# Substitutions in a minibinder against an archaeal nuclease domain protein

The target is an archaeal Phage-Barnase-EndoU-ColicinE5/D-RelE like nuclease 3 domain-containing protein.

Target sequence: MNKNSRKSERFTENSTKENLDFIFNDKLGRTLILPHERIKHIYKHPEMQNKLYLVEITIKETDFIEEDLNRSKIIYYYKYFKEYRRDVMVVVKINSHGKILTAYMVEK

Starting binder sequence: LPNVKLSEETIDLIYIDLKRAYQDAKKGNREEAISAYTQLDYKPDERKLLTELFNLAWDKGMSFDEVEKILKERVQ

Modelled complex:
Amino acid sequence: MNKNSRKSERFTENSTKENLDFIFNDKLGRTLILPHERIKHIYKHPEMQNKLYLVEITIKETDFIEEDLNRSKIIYYYKYFKEYRRDVMVVVKINSHGKILTAYMVEK
Amino acid sequence: LPNVKLSEETIDLIYIDLKRAYQDAKKGNREEAISAYTQLDYKPDERKLLTELFNLAWDKGMSFDEVEKILKERVQ
């Protein structure tokens, strides 16, 4: 008589946003979620293939943060990586918590 | 422009990828830049919207303020 599996669709929807994905805290203590589907999007950029660790480092050891001028609650985290001679830019949408939307390597 | 209604997240992604495609095109090859972003995991109408907005920004000088307004009209 366990009802947990019957609730799993609704619970999975909420829990998928939070539990199946990566969770990072930035330097300010903000919780950022990286959903699995966003990882697939990030990996479609060849320079980011199999480099999820760069996203984590960029969030945890950010060089600077910039707000988007046009879209509210869009924030950019930047960190320079000498190995690649590029910045990694992580794009986050802020609501009650942060959701990582995508990431790129960008030239300085 | 495609007359579609899209989730806010999809609109956010289109906006971000469009800005990056534009910046990359300024540094290199236009066709390679836009192709790199439209070939991601976009559906055909999303890809068309991204491409057409890119062309408006690049060929007609449409500002990203105006791009944002057009995208806002298409949020579900």

All structures and outcomes here are computed, not measured, with each effect drawn from comparing predicted interfaces.

## Glu8 to Ala, Asp65 to Ser, Glu68 to Ala

Changing binder glutamate 8 to alanine, aspartate 65 to serine and glutamate 68 to alanine leaves the score about level, and the starting sequence remains the working design. The glutamates give up salt bridges to target Lys93 and Arg71, respectively, while position 65 still grazes target Asn70. Either those bridges matter little or the effects cancel.

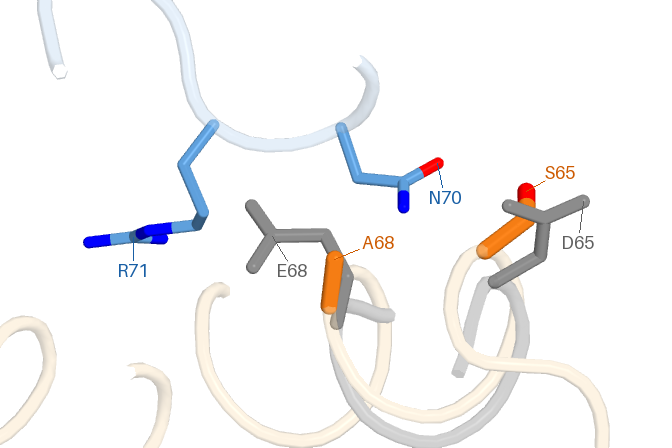
Binder positions 65 and 68 become serine and alanine near target Asn70 and Arg71, with old side chains gray, new ones orange and target residues blue. In every panel, a dashed line is a polar contact in that particular model; some don't hold up in repeat predictions, and the text doesn't count them.

## Glu9 to Lys

With glutamate 9 to lysine, the binder is predicted to bind far more weakly. Glu9, in the first helix, bridges to target Arg38 and Lys99. The variant cannot be placed reliably, plausibly because lysine repels both.

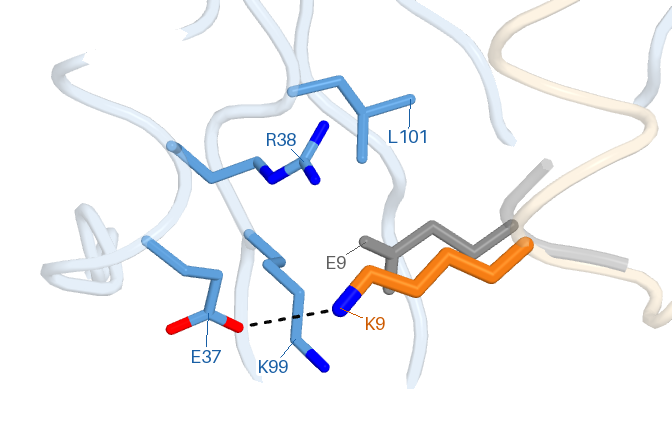
Lysine replaces Glu9 near target Glu37, Arg38 and Lys99.

## Glu68 to Ser

Glutamate 68 to serine is superior by the score and enters the working design. This fourth-helix position trades packing and a salt bridge with target Arg71 for a hydrogen bond to the backbone of target Asn70. A small hydroxyl may suit that loop.

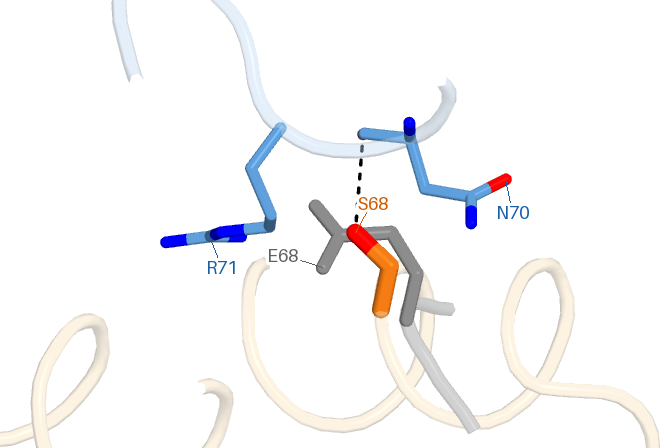
Serine replaces Glu68 beside target Asn70 and Arg71.

## Leu40 to Gln

Leucine 40 to glutamine makes no appreciable difference to the score and is not kept. Leucine, in a binder loop, rests against target His41 and Lys44; glutamine packs against His41 and hydrogen-bonds to it. Binder Arg20 meanwhile loses a salt bridge to target Glu47, perhaps offsetting any gain.

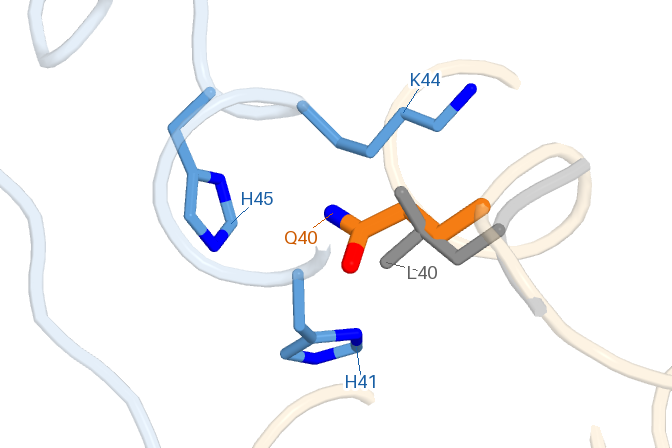
Glutamine replaces Leu40 near target His41, Lys44 and His45.

## Ile16 to Arg

Isoleucine 16 to arginine makes the design much less likely to bind, by the model. From the first helix, Ile16 nestles against target Ile74, Tyr76, Val91 and Tyr104. The variant has no dependable pose, as might follow from forcing a charge into this hydrophobic patch.

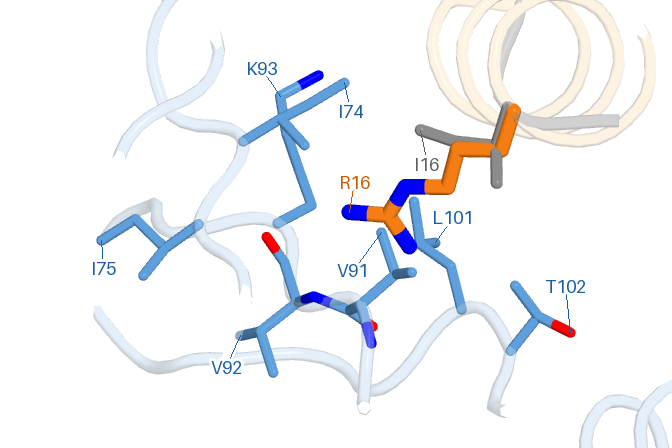
Arginine replaces Ile16, overlaid on the earlier pose near target Ile74, Val91 and Lys93.

## Glu9 to Asp, Leu13 to Trp, Arg20 to Asn

Together, glutamate 9 to aspartate, leucine 13 to tryptophan and arginine 20 to asparagine are expected to hurt badly. The original residues engage target Arg38 and Lys99, Leu101, and Glu47, Tyr104 and Met105, respectively. Shorter side chains may fall short and tryptophan may crowd the interface, but the pose is uncertain and no substitution can be singled out.

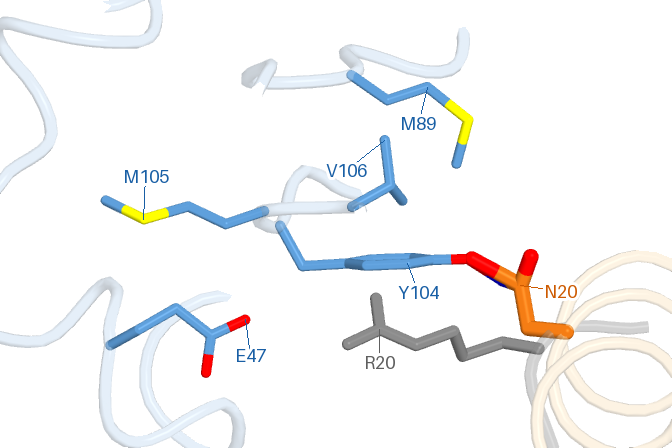
Asparagine replaces Arg20 near target Glu47, Tyr104 and Met105.

## Asp12 to Asn, Leu13 to Glu, Ser68 to Met

The design combining aspartate 12 to asparagine, leucine 13 to glutamate and serine 68 to methionine is far inferior by the score. No convincing complex emerges. Asp12 loses the charge that pairs with target Arg71 and Lys93, position 13 gains one beside target Leu101, and Ser68 loses its hydroxyl. Any of these could contribute.

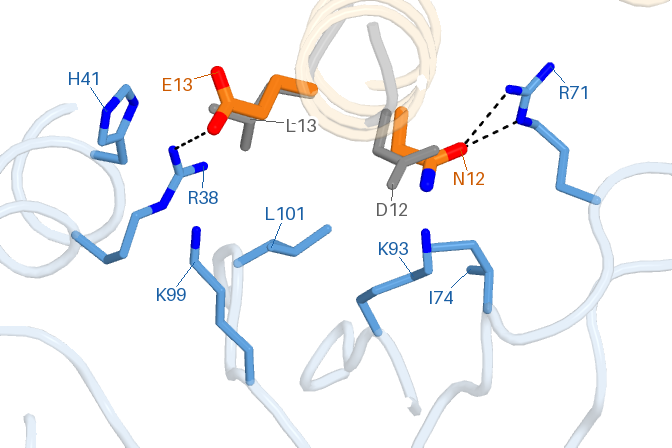
Asparagine and glutamate replace Asp12 and Leu13 near target Arg71, Lys93 and Leu101.

## Lys27 to Gly

Lysine 27 to glycine leaves predicted binding essentially unchanged and is set aside. A salt bridge from the first helix to target Glu107 disappears, suggesting that this pairing contributes little.

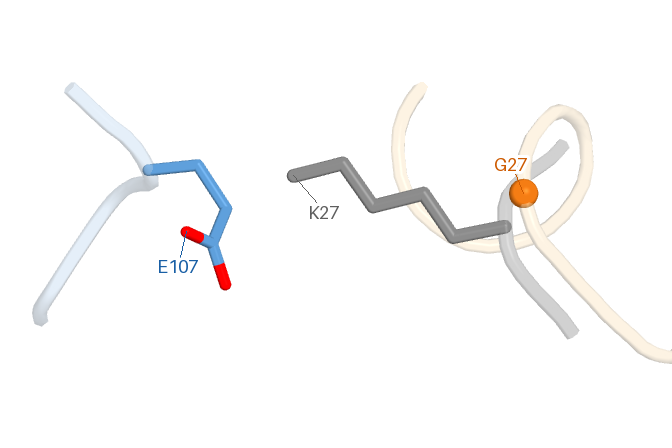
Glycine replaces Lys27 near target Glu107.

## Asp65 to Ser

On its own, aspartate 65 to serine is predicted to bind more tightly, and it joins Ser68 in the working design. Both old and new side chains merely brush target Asn70 from the fourth helix, so the contacts do not explain the gain.

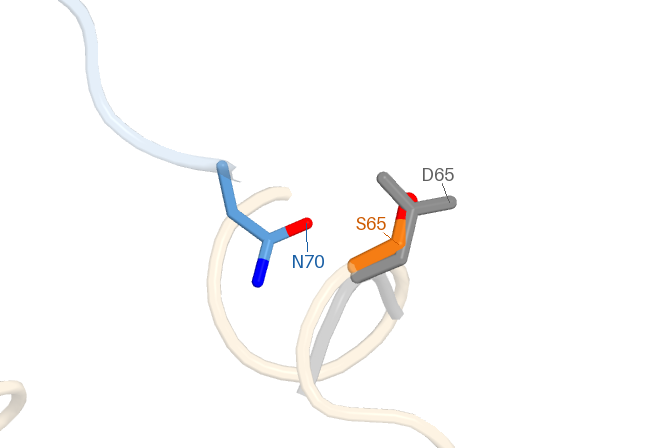
Serine replaces Asp65 near target Asn70.

## Tyr15 to Trp, Lys19 to Ile, Ser68 to Val

Substituting tyrosine 15 to tryptophan, lysine 19 to isoleucine and serine 68 to valine is expected to hurt considerably. Tryptophan keeps a hydrogen bond to target Asp68 but loses the one to Asn70. Isoleucine abandons lysine's links to target Asp68 and Tyr76, and valine cannot hydrogen-bond to target Arg71 as serine does in the working design. Binder Asp17 also releases target His41. The combined loss of polar contacts probably accounts for the decline.

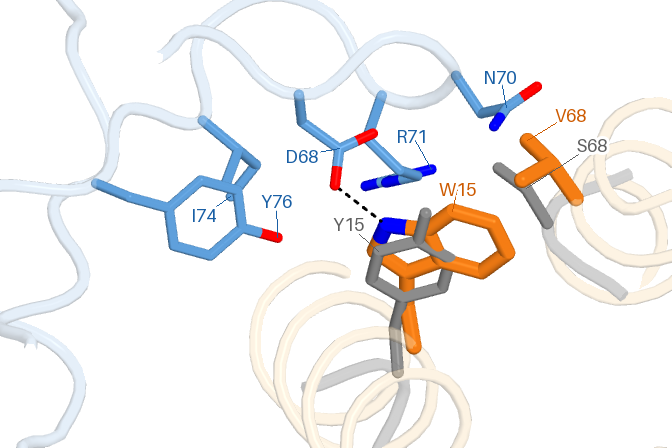
Tryptophan and valine replace Tyr15 and Ser68 near target Asp68, Asn70 and Arg71.

## Leu56 to Lys

Leucine 56 to lysine scores about the same and is not adopted. Neither residue makes lasting contact with the target from the third helix, and small contact shifts elsewhere bring no net benefit.

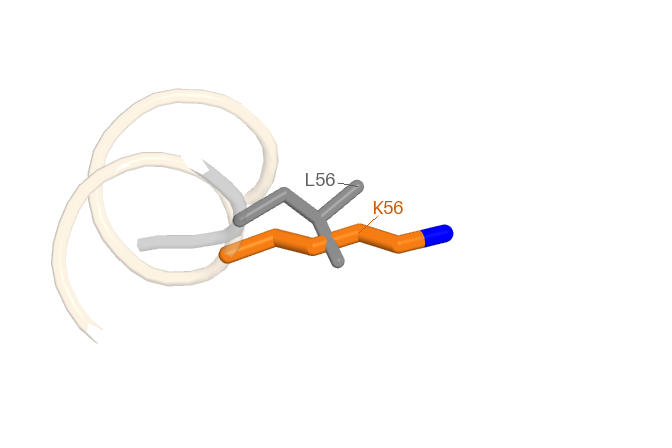
Lysine replaces Leu56, with no target residue close enough to draw.

## Tyr15 to Gln, Arg20 to Leu, Phe64 to Trp

With tyrosine 15 to glutamine, arginine 20 to leucine and phenylalanine 64 to tryptophan, the design is far less likely to bind, by the model. Its placement is unreliable. Tyr15 had engaged target Asp68, Asn70 and Arg71, and Arg20 target Glu47 and Tyr104, whereas Phe64 only skimmed Asn70. The first two are likelier causes, though neither is isolated.

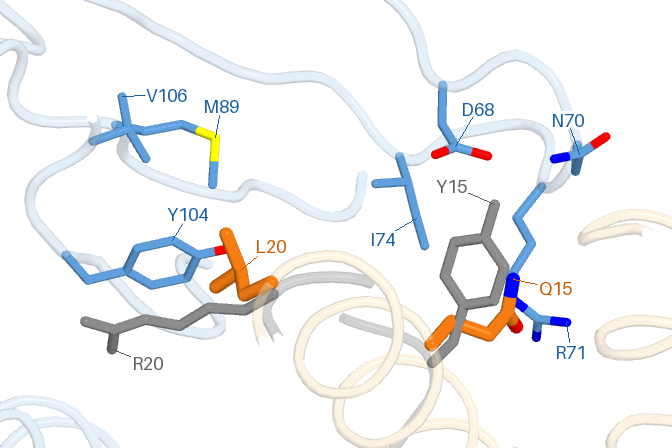
Glutamine and leucine replace Tyr15 and Arg20, overlaid on the earlier pose near target Asp68, Asn70 and Tyr104.

## Gln23 to Leu, Leu40 to Gln, Ser68 to Glu

Glutamine 23 to leucine, leucine 40 to glutamine and serine 68 to glutamate together are superior by the score, and all enter the working design. Position 23 has no stable target contact either way. Gln40 adds hydrogen bonds to the side chain and backbone of target His41 but gives up leucine's packing on His45. Glu68 restores its salt bridge to target Arg71, which binder Glu8 and Ile11 now also engage.

Gln40 alone was neutral earlier, and serine previously outperformed Glu68. The benefit therefore seems to depend on context and belongs to the combination.

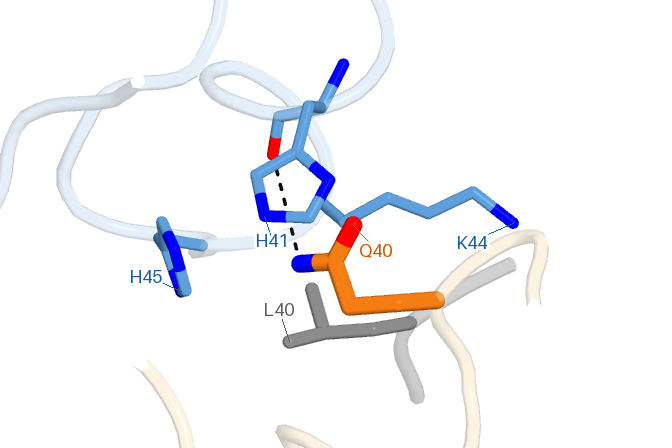
Glutamine replaces Leu40 beside target His41, Lys44 and His45.

## Ile11 to Asp, Ile16 to Lys, Gln39 to Asn

A design carrying isoleucine 11 to aspartate, isoleucine 16 to lysine and glutamine 39 to asparagine is predicted to bind much more weakly. It finds no trustworthy pose. Ile11 had leaned on target Arg71, Ile16 on target Tyr76, Val91 and Tyr104, and Gln39 only lightly on target Lys44. The result echoes arginine at position 16, though the other substitutions may share responsibility.

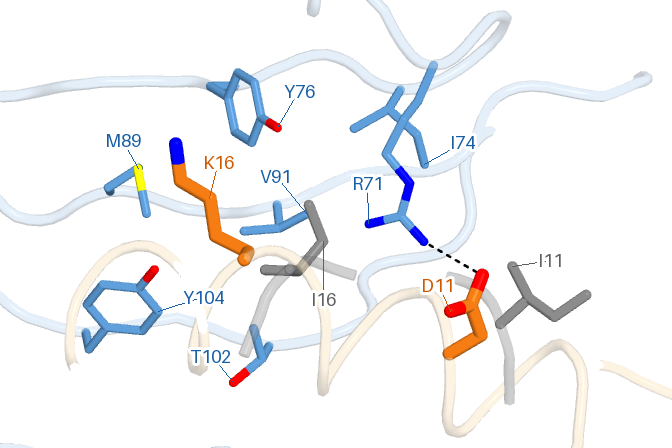
Aspartate and lysine replace Ile11 and Ile16 near target Arg71, Val91 and Tyr104.

## Thr38 to Ser

Threonine 38 to serine is expected neither to help nor to hurt, and threonine stays. This second-helix position holds no steady target contact. Elsewhere, binder Glu9 gains packing against target Leu101, while binder Gln40 loses its bond to the target His41 backbone.

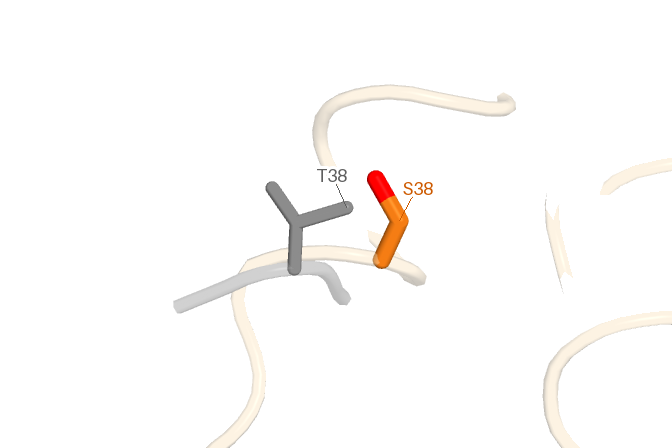
Serine replaces Thr38, with no target residue near enough to show.

## Lys27 to Asp

Lysine 27 to aspartate leaves the score much as it is, so the working design stands. A faint contact with target Glu107 vanishes, and a few hydrogen bonds shift elsewhere. As with glycine, the lysine appears dispensable.

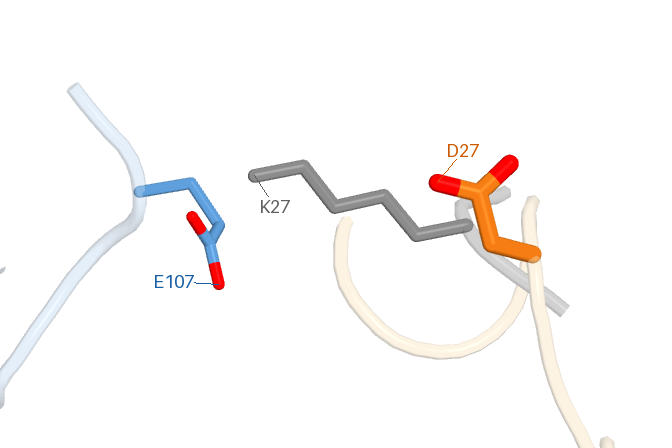
Aspartate replaces Lys27 near target Glu107.

## What the target asks of a binder

The best design carries glutamine 23 to leucine, leucine 40 to glutamine and aspartate 65 to serine. It is far superior to the start by the score, with a confidently predicted interface.

Final binder sequence: LPNVKLSEETIDLIYIDLKRAYLDAKKGNREEAISAYTQQDYKPDERKLLTELFNLAWDKGMSFSEVEKILKERVQ

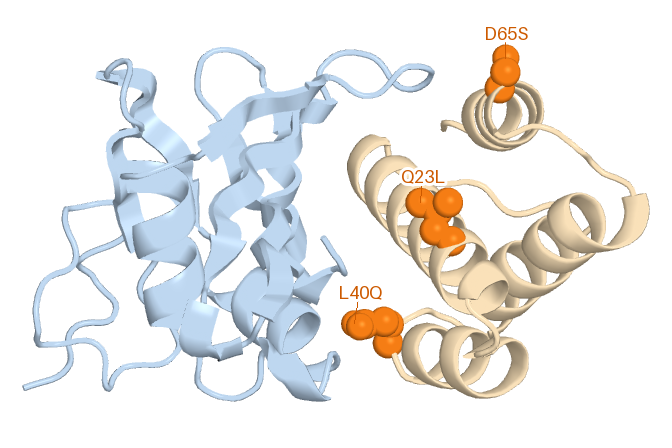
The final complex shows the target in pale blue, the binder in pale orange and substituted side chains as orange spheres.

The predictions favor a first helix with a hydrophobic center and charged flanks. Binder Ile16 covers target Tyr76, Val91 and Tyr104, with Leu13 against target Leu101. Acidic Glu9 and Asp12 meet target Lys99, Arg71 and Lys93, while Asp17 hydrogen-bonds to target His41 and Tyr104. Binder Tyr15 and Lys19 supply polar partners for target Asp68, and Arg20 lies along target Tyr104 and Val106. Support for most of these comes from contacts and grouped substitutions; only positions 9 and 16 were changed alone.

Beyond that helix, the model favors serine at binder position 65 and accepts glutamine at 40 and either serine or glutamate at 68, depending on context. Positions 27, 38 and 56 tolerate the substitutions tried. The clearest things to avoid are a positive charge at position 9 or 16 and, with less certainty about the cause, combinations that strip polar contacts from the target loop spanning Asp68 to Arg71.